The target was a bacterial anti-sigma factor antagonist.

Target sequence: MRERLVVRTNLQIAARHLDKVTIFDISGDIDLATSPQLRKALLREFRELKTPRVVLNLGAVRYIDSSGVASLVEGLKASREVRSRLILFGLNKTVREVLQLSRLVKIFEIYEDEAQSVAS

Starting minibinder sequence: MSAKAQFRLLESLIKKGPEITYPEIERATAIYMRIMENRDYFKRQGFSDKELDELDKAFLEFFRQFQ

Here is the predicted structure of the unmutated complex.
Amino acid sequence: MRERLVVRTNLQIAARHLDKVTIFDISGDIDLATSPQLRKALLREFRELKTPRVVLNLGAVRYIDSSGVASLVEGLKASREVRSRLILFGLNKTVREVLQLSRLVKIFEIYEDEAQSVAS
Amino acid sequence: MSAKAQFRLLESLIKKGPEITYPEIERATAIYMRIMENRDYFKRQGFSDKELDELDKAFLEFFRQFQ
Repeated sequence: MRERLVVRTNLQIAARHLDKVTIFDISGDIDLATSPQLRKALLREFRELKTPRVVLNLGAVRYIDSSGVASLVEGLKASREVRSRLILFGLNKTVREVLQLSRLVKIFEIYEDEAQSVAS
Repeated sequence: MSAKAQFRLLESLIKKGPEITYPEIERATAIYMRIMENRDYFKRQGFSDKELDELDKAFLEFFRQFQ
């Protein structure tokens, strides 16, 4: 008999594989505890699979800190190494504020929706 | 870590260029965000707007090299 529930903040990454595009639907928190999961997914796509375009749907991300931002930067570096593209869309207020405050919004390719991210 | 030490450490990390390691990117990103989020504090510690703008530009240019 379970006497109590342990509620954990987690990161969920759901992959959709299209021809030459992988879309990651990301929900939850990207912080010190969870950012390695995102980094591993991005590095696999770029370094192992050489996916030409990787699109991150950030619309369900509740929280991101400097560790999460660093994982996005690491993904960008990996994409450059293999001449692939890393694209973000769906930035909500929280994520946009973190990237804008740090001025890192200028280094990422960002669109408003999935259709633009896949077609561009 | 003092304001000066943080500033100098970030400078040294971004000078590594493509050989920067993932732990070093994490550290550099954290320091950069702290400096830019606390610009008034760093100015009170003696950094000019010019110095902070030059660091900001250097950090962003460092990551644009990944394009």

All structures and binding effects described here were computed, and none was measured experimentally.

## Mutant 1

Per the model, D56E with R64L, both in the binder's fourth helix, probably raised affinity. The longer glutamate kept the salt bridge to target R103 and also reached K106. Binder R64 had only grazed target K106, whereas leucine settled against L76, R80 and I107. An acid and a nonpolar side chain plausibly suited this basic, partly greasy surface. The mutant became the working design.

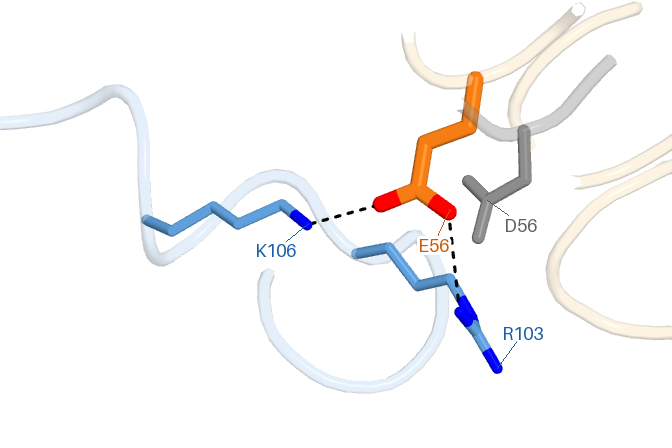
D56E beside target R103 and K106, with the old side chain gray, the new one orange and target residues blue. In every panel, a dashed line is a polar contact in that particular model; the text follows the consensus of the predictions, so the two can differ.

## Mutant 2

With M36V and L64R, predicted binding diminished. In the binder's second helix, M36 had touched target S102 and R103, but valine reached only S102. Arginine at 64 gave up leucine's packing, and binder E56 lost its bridge to target K106. Either replacement could have been responsible, and neither was kept.

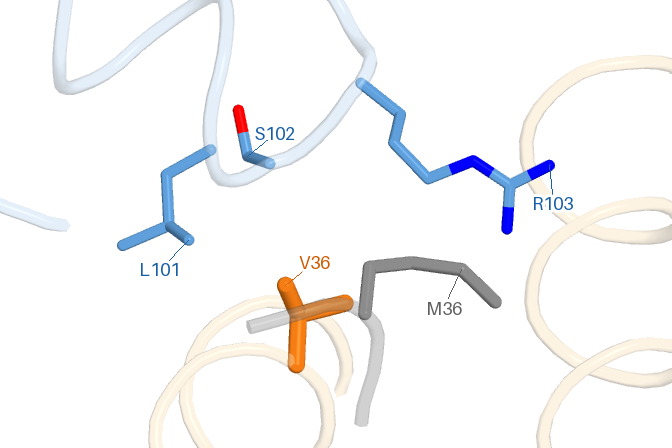
M36V beside target L101, S102 and R103.

## Mutant 3

E56R and L60R made the binder a poorer partner in the prediction. Position 60 still rested on target I107, but position 56 exchanged two salt bridges for a positive charge near target R103. Repulsion seemed the likeliest explanation, and the working design stood.

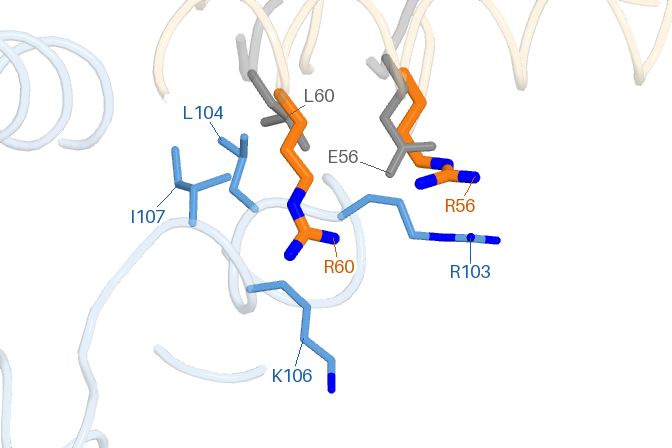
L60R and E56R near target R103, L104, K106 and I107.

## Mutant 4

The modelled interaction with the E37D, E56R variant suffered badly. Binder E37 had lain against target L101, and E56 had paired with target R103 and K106. The mutant could not be placed reliably, so there were no new contacts to interpret. Shortening residue 37 may have compounded the charge reversal, and both were discarded.

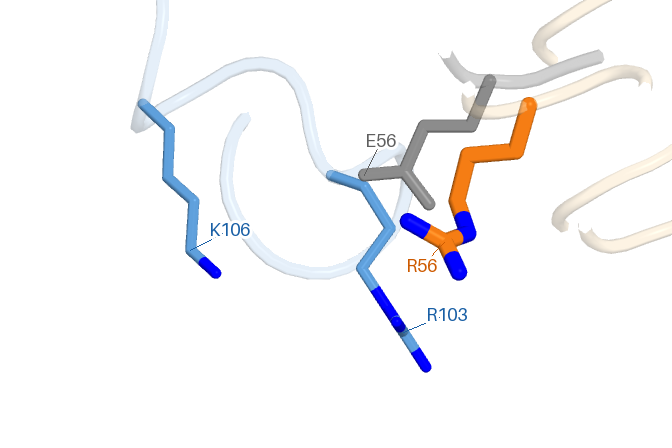
E56R beside target R103 and K106.

## Mutant 5

With L60Q and F63Y in the fourth helix, the complex was expected to form less readily. Glutamine retained target I107, added K106 and hydrogen-bonded to the R103 backbone. Tyrosine kept target V73 but lost K77, and the bridge from binder E56 to target K106 disappeared. The new polar contacts apparently did not repay those losses, and the pair was dropped.

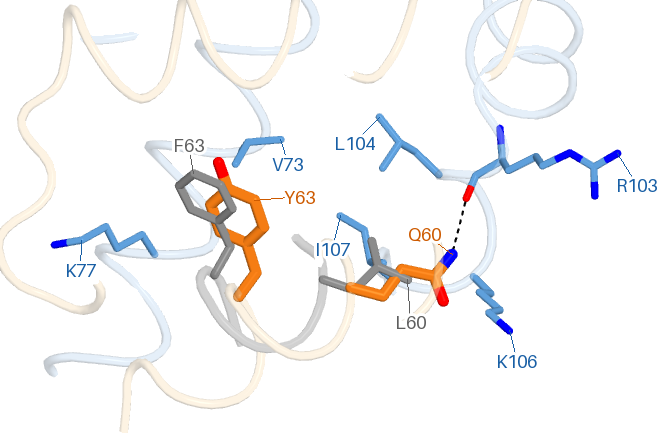
L60Q and F63Y among target V73, K77, R103, K106 and I107.

## Mutant 6

Y22L with I25M, in the second helix, probably lowered affinity according to the model. Tyrosine had lain against target R39 and E74 and hydrogen-bonded to S71, while leucine kept only R39. Methionine touched target E74 as isoleucine had, so suspicion fell on the missing ring. Neither was retained.

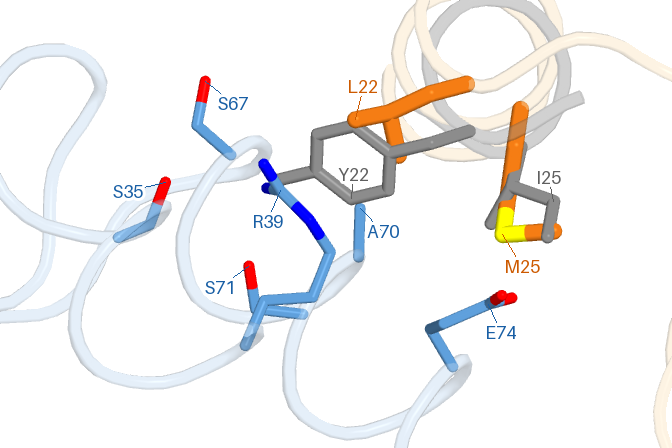
Y22L and I25M near target R39, S71 and E74.

## Mutant 7

For Y32F with M36E, computed binding fell sharply. Phenylalanine stayed on target L104 but could not make tyrosine's hydrogen bond to the S102 backbone. Glutamate kept methionine's contacts with target S102 and R103 and even added a salt bridge to R103. The contacts alone did not explain so large a fall, though partly burying a carboxylate might have been costly. The working design was unchanged.

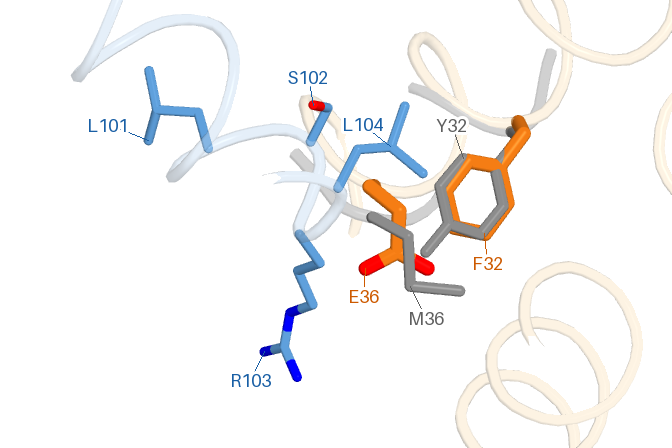
M36E and Y32F beside target L101, S102, R103 and L104.

## Mutant 8

I25L and F63A made the binder's predicted binding far better. Leucine at 25 simply preserved the contact with target E74. Binder F63 had pressed on target V73 and K77, which alanine scarcely reached. Meanwhile, the backbones of binder F62 and Q65 gained hydrogen bonds to target K77, and binder L60 picked up target K106. Removing the ring may have let the helix end settle more favorably, although neither replacement was tested alone. Both entered the working design.

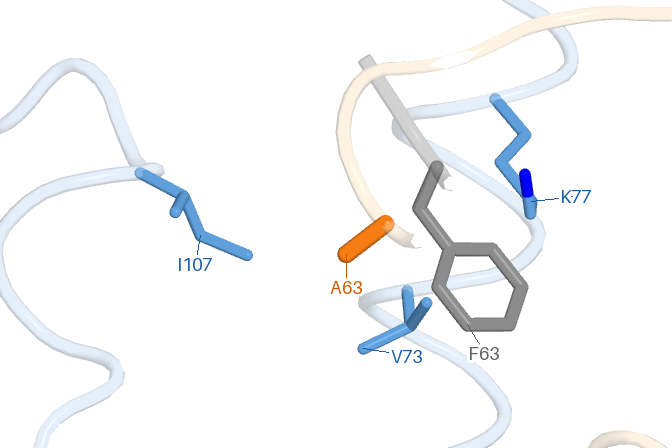
F63A near target V73, K77 and I107.

## Mutant 9

The predicted interaction with the M36Y, F59I variant weakened greatly. Residue 36 shifted from target S102 to L101, while isoleucine at 59 lost phenylalanine's hold on target L104. Binder E56 also lost its bridge to target K106. Uncovering that hydrophobic leucine was a plausible cause, as was tyrosine's bulk, and neither replacement survived.

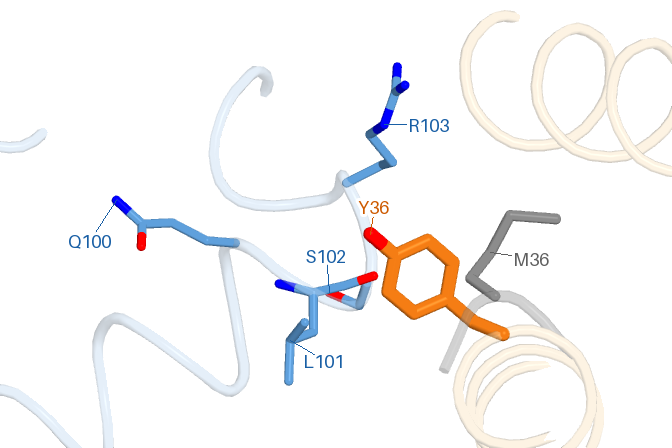
M36Y beside target Q100, L101, S102 and R103.

## Mutant 10

Given Y32N and L60P, the complex was predicted to assemble less readily. Asparagine preserved the hydrogen bond to target S102 but lost the ring's contact with L104. Residue 60 traded target I107 for R103 while keeping K106, and proline, lacking an amide hydrogen, may have strained the fourth helix. Both were set aside.

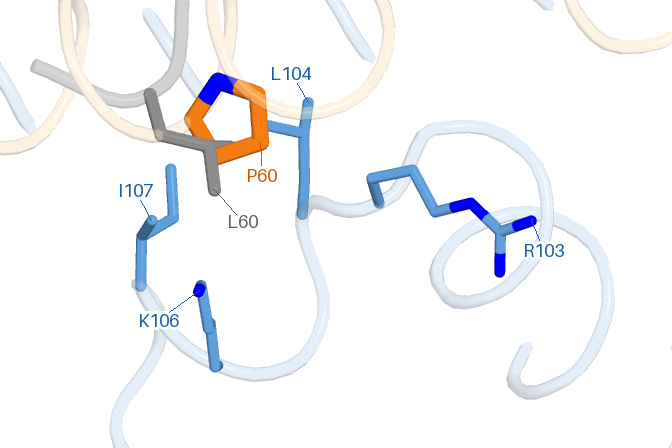
L60P near target R103, L104, K106 and I107.

## Mutant 11

By the model's estimate, Y22F with F66P probably increased affinity. Phenylalanine lost the hydrogen bond to target S71 but nestled against A70 and S71 as well as R39 and E74. Proline, in the binder's terminal loop, kept the contacts with target R80 and E81. Broader ring packing or a stiffer tail could have helped, and both replacements joined the working design.

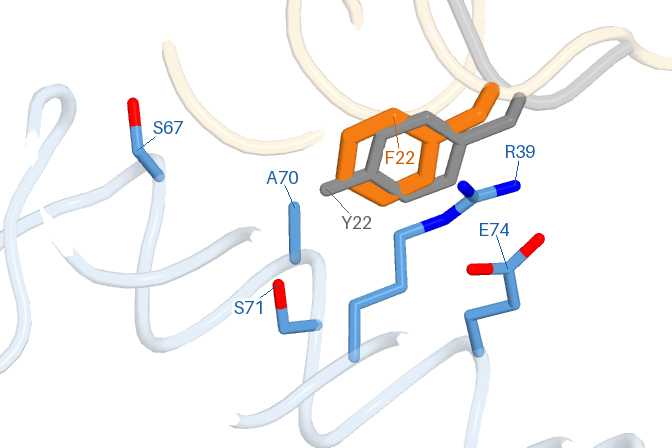
Y22F among target R39, S67, A70, S71 and E74.

## Mutant 12

With F22M and M33T, modelled binding declined. Methionine at 22 held target R39 and E74 but released A70 and S71. Binder M33 had spanned target S66, V69 and S102, whereas threonine reached only S102. Thinner packing along the second helix probably accounted for the decline, and the mutant was dropped.

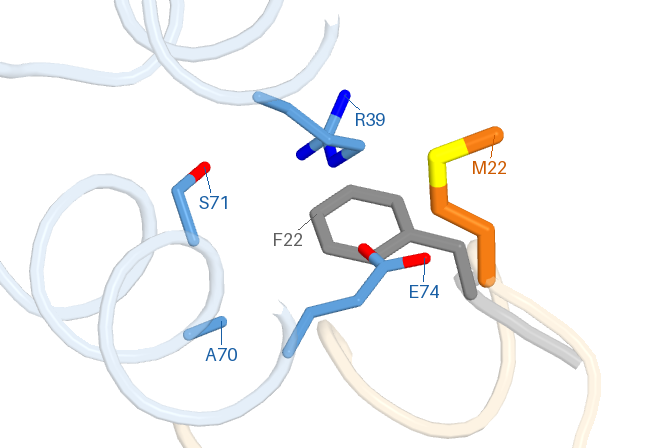
F22M beside target R39, A70, S71 and E74.

## Mutant 13

F22Y and E26M left predicted binding about the same. Tyrosine exchanged packing on target A70 and S71 for hydrogen bonds to S35 and S71. Methionine at 26 kept target A70 but lost glutamate's hydrogen bond to S67. The effects may have been small or may have cancelled, and the working design kept F22 and E26.

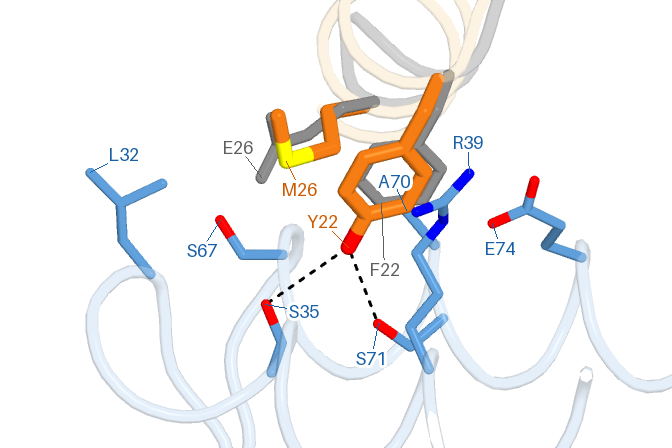
F22Y and E26M near target S35, R39, S67, A70, S71 and E74.

## Mutant 14

The computed interaction with the A30S, Q65L variant was essentially unaffected. Residue 30, in the second helix, only brushed target S66 in either form. Loop residue 65 hydrogen-bonded to target K77 through its backbone both times, which presumably made its side chain unimportant. Neither replacement was adopted.

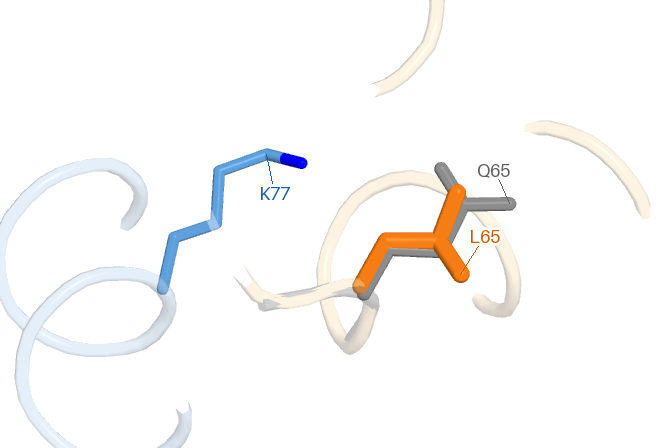
Q65L beside target K77.

## Mutant 15

With Y32F and R39V in the binder, the complex was expected to form about as readily. Phenylalanine again kept target L104 and lost the S102 hydrogen bond. Valine, in the third helix, relieved a like-charge approach to target R103 but surrendered the packing there. That relief might have offset the lost bond, or the hydroxyl mattered little, which would implicate M36E in mutant 7. The working design stayed as it was.

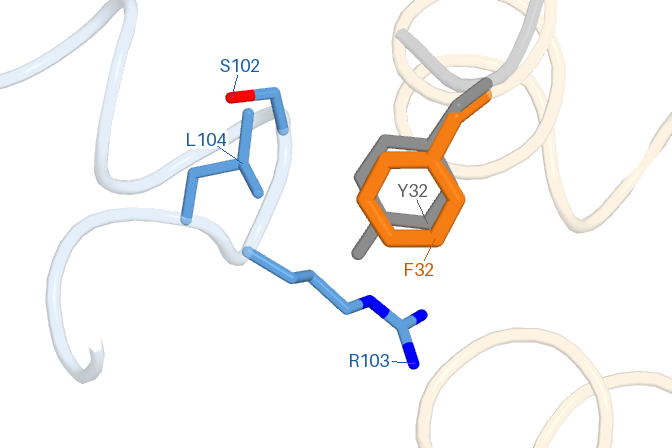
Y32F beside target S102, R103 and L104.

## Mutant 16

L25Y and M33F made modelled binding far worse. Tyrosine only skimmed target E74, where leucine had packed. Phenylalanine kept methionine's partners and added target V98, but binder F22 lost target A70 and S71, and binder E26 lost its hydrogen bond to target S67. The added bulk may have levered the second helix out of place, and both were rejected.

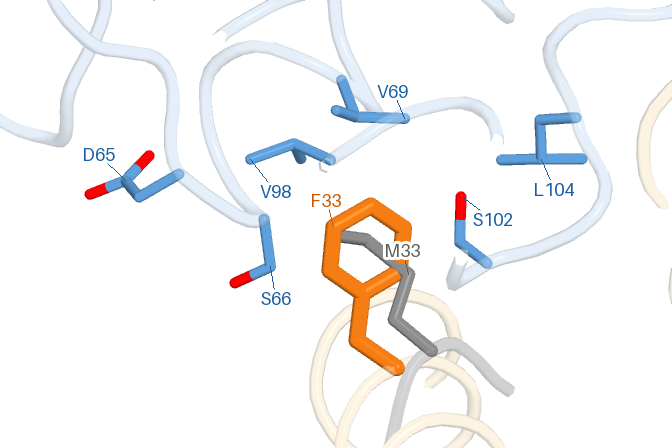
M33F among target S66, V69, V98 and S102.

## Mutant 17

Per the model, L64Y with Q67E probably reduced affinity. Tyrosine retained leucine's contacts with target R80 and I107, adding L76 and another hydrogen bond to R80. The terminal glutamine had only grazed target R47, K77 and E81, and glutamate found no stable partner. These contacts did not explain the decline, and neither replacement was kept.

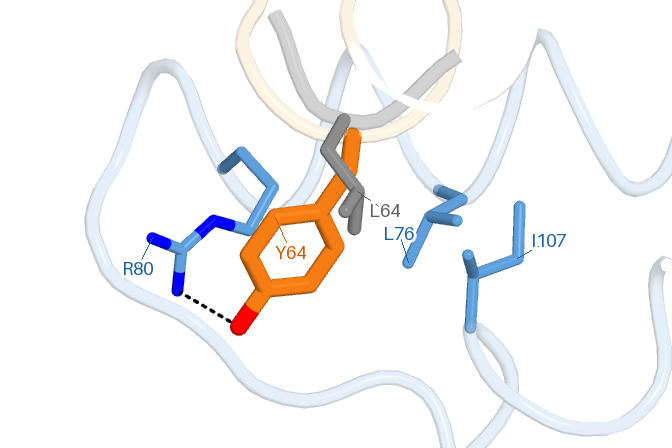
L64Y beside target L76, R80 and I107.

## The resulting design

Mutant 11 was the best overall, with predicted binding far better than the start. It carried Y22F, I25L, D56E, F63A, R64L and F66P.

Final sequence: MSAKAQFRLLESLIKKGPEITFPELERATAIYMRIMENRDYFKRQGFSDKELDELEKAFLEFALQPQ

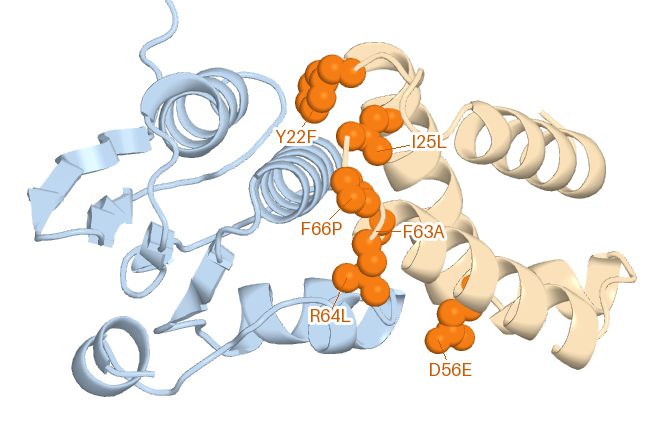
The final complex, with the target pale blue, the binder pale orange and side chains that differ from the start as orange spheres.

The predictions favored an interface carried by the binder's second and fourth helices. On the second, they favored an aromatic ring at 22 against target R39 and E74, leucine at 25, another ring at 32 on target L104, and flexible methionines at 33 and 36 around target S102. On the fourth, they favored glutamate at 56 to bridge target R103 and K106, phenylalanine at 59, and leucines at 60 and 64 over target I107. A small residue at 63 accompanied backbone hydrogen bonds to target K77, and proline was accommodated at 66.

Because replacements came in pairs, individual preferences remained inferences. With that caution, the predictions argued against arginine at 56 or 64, polar residues or proline at 60, losing the rings at 22, 32 or 59, shortening or charging the methionine positions, and adding aromatic bulk at 25, 33 or 36.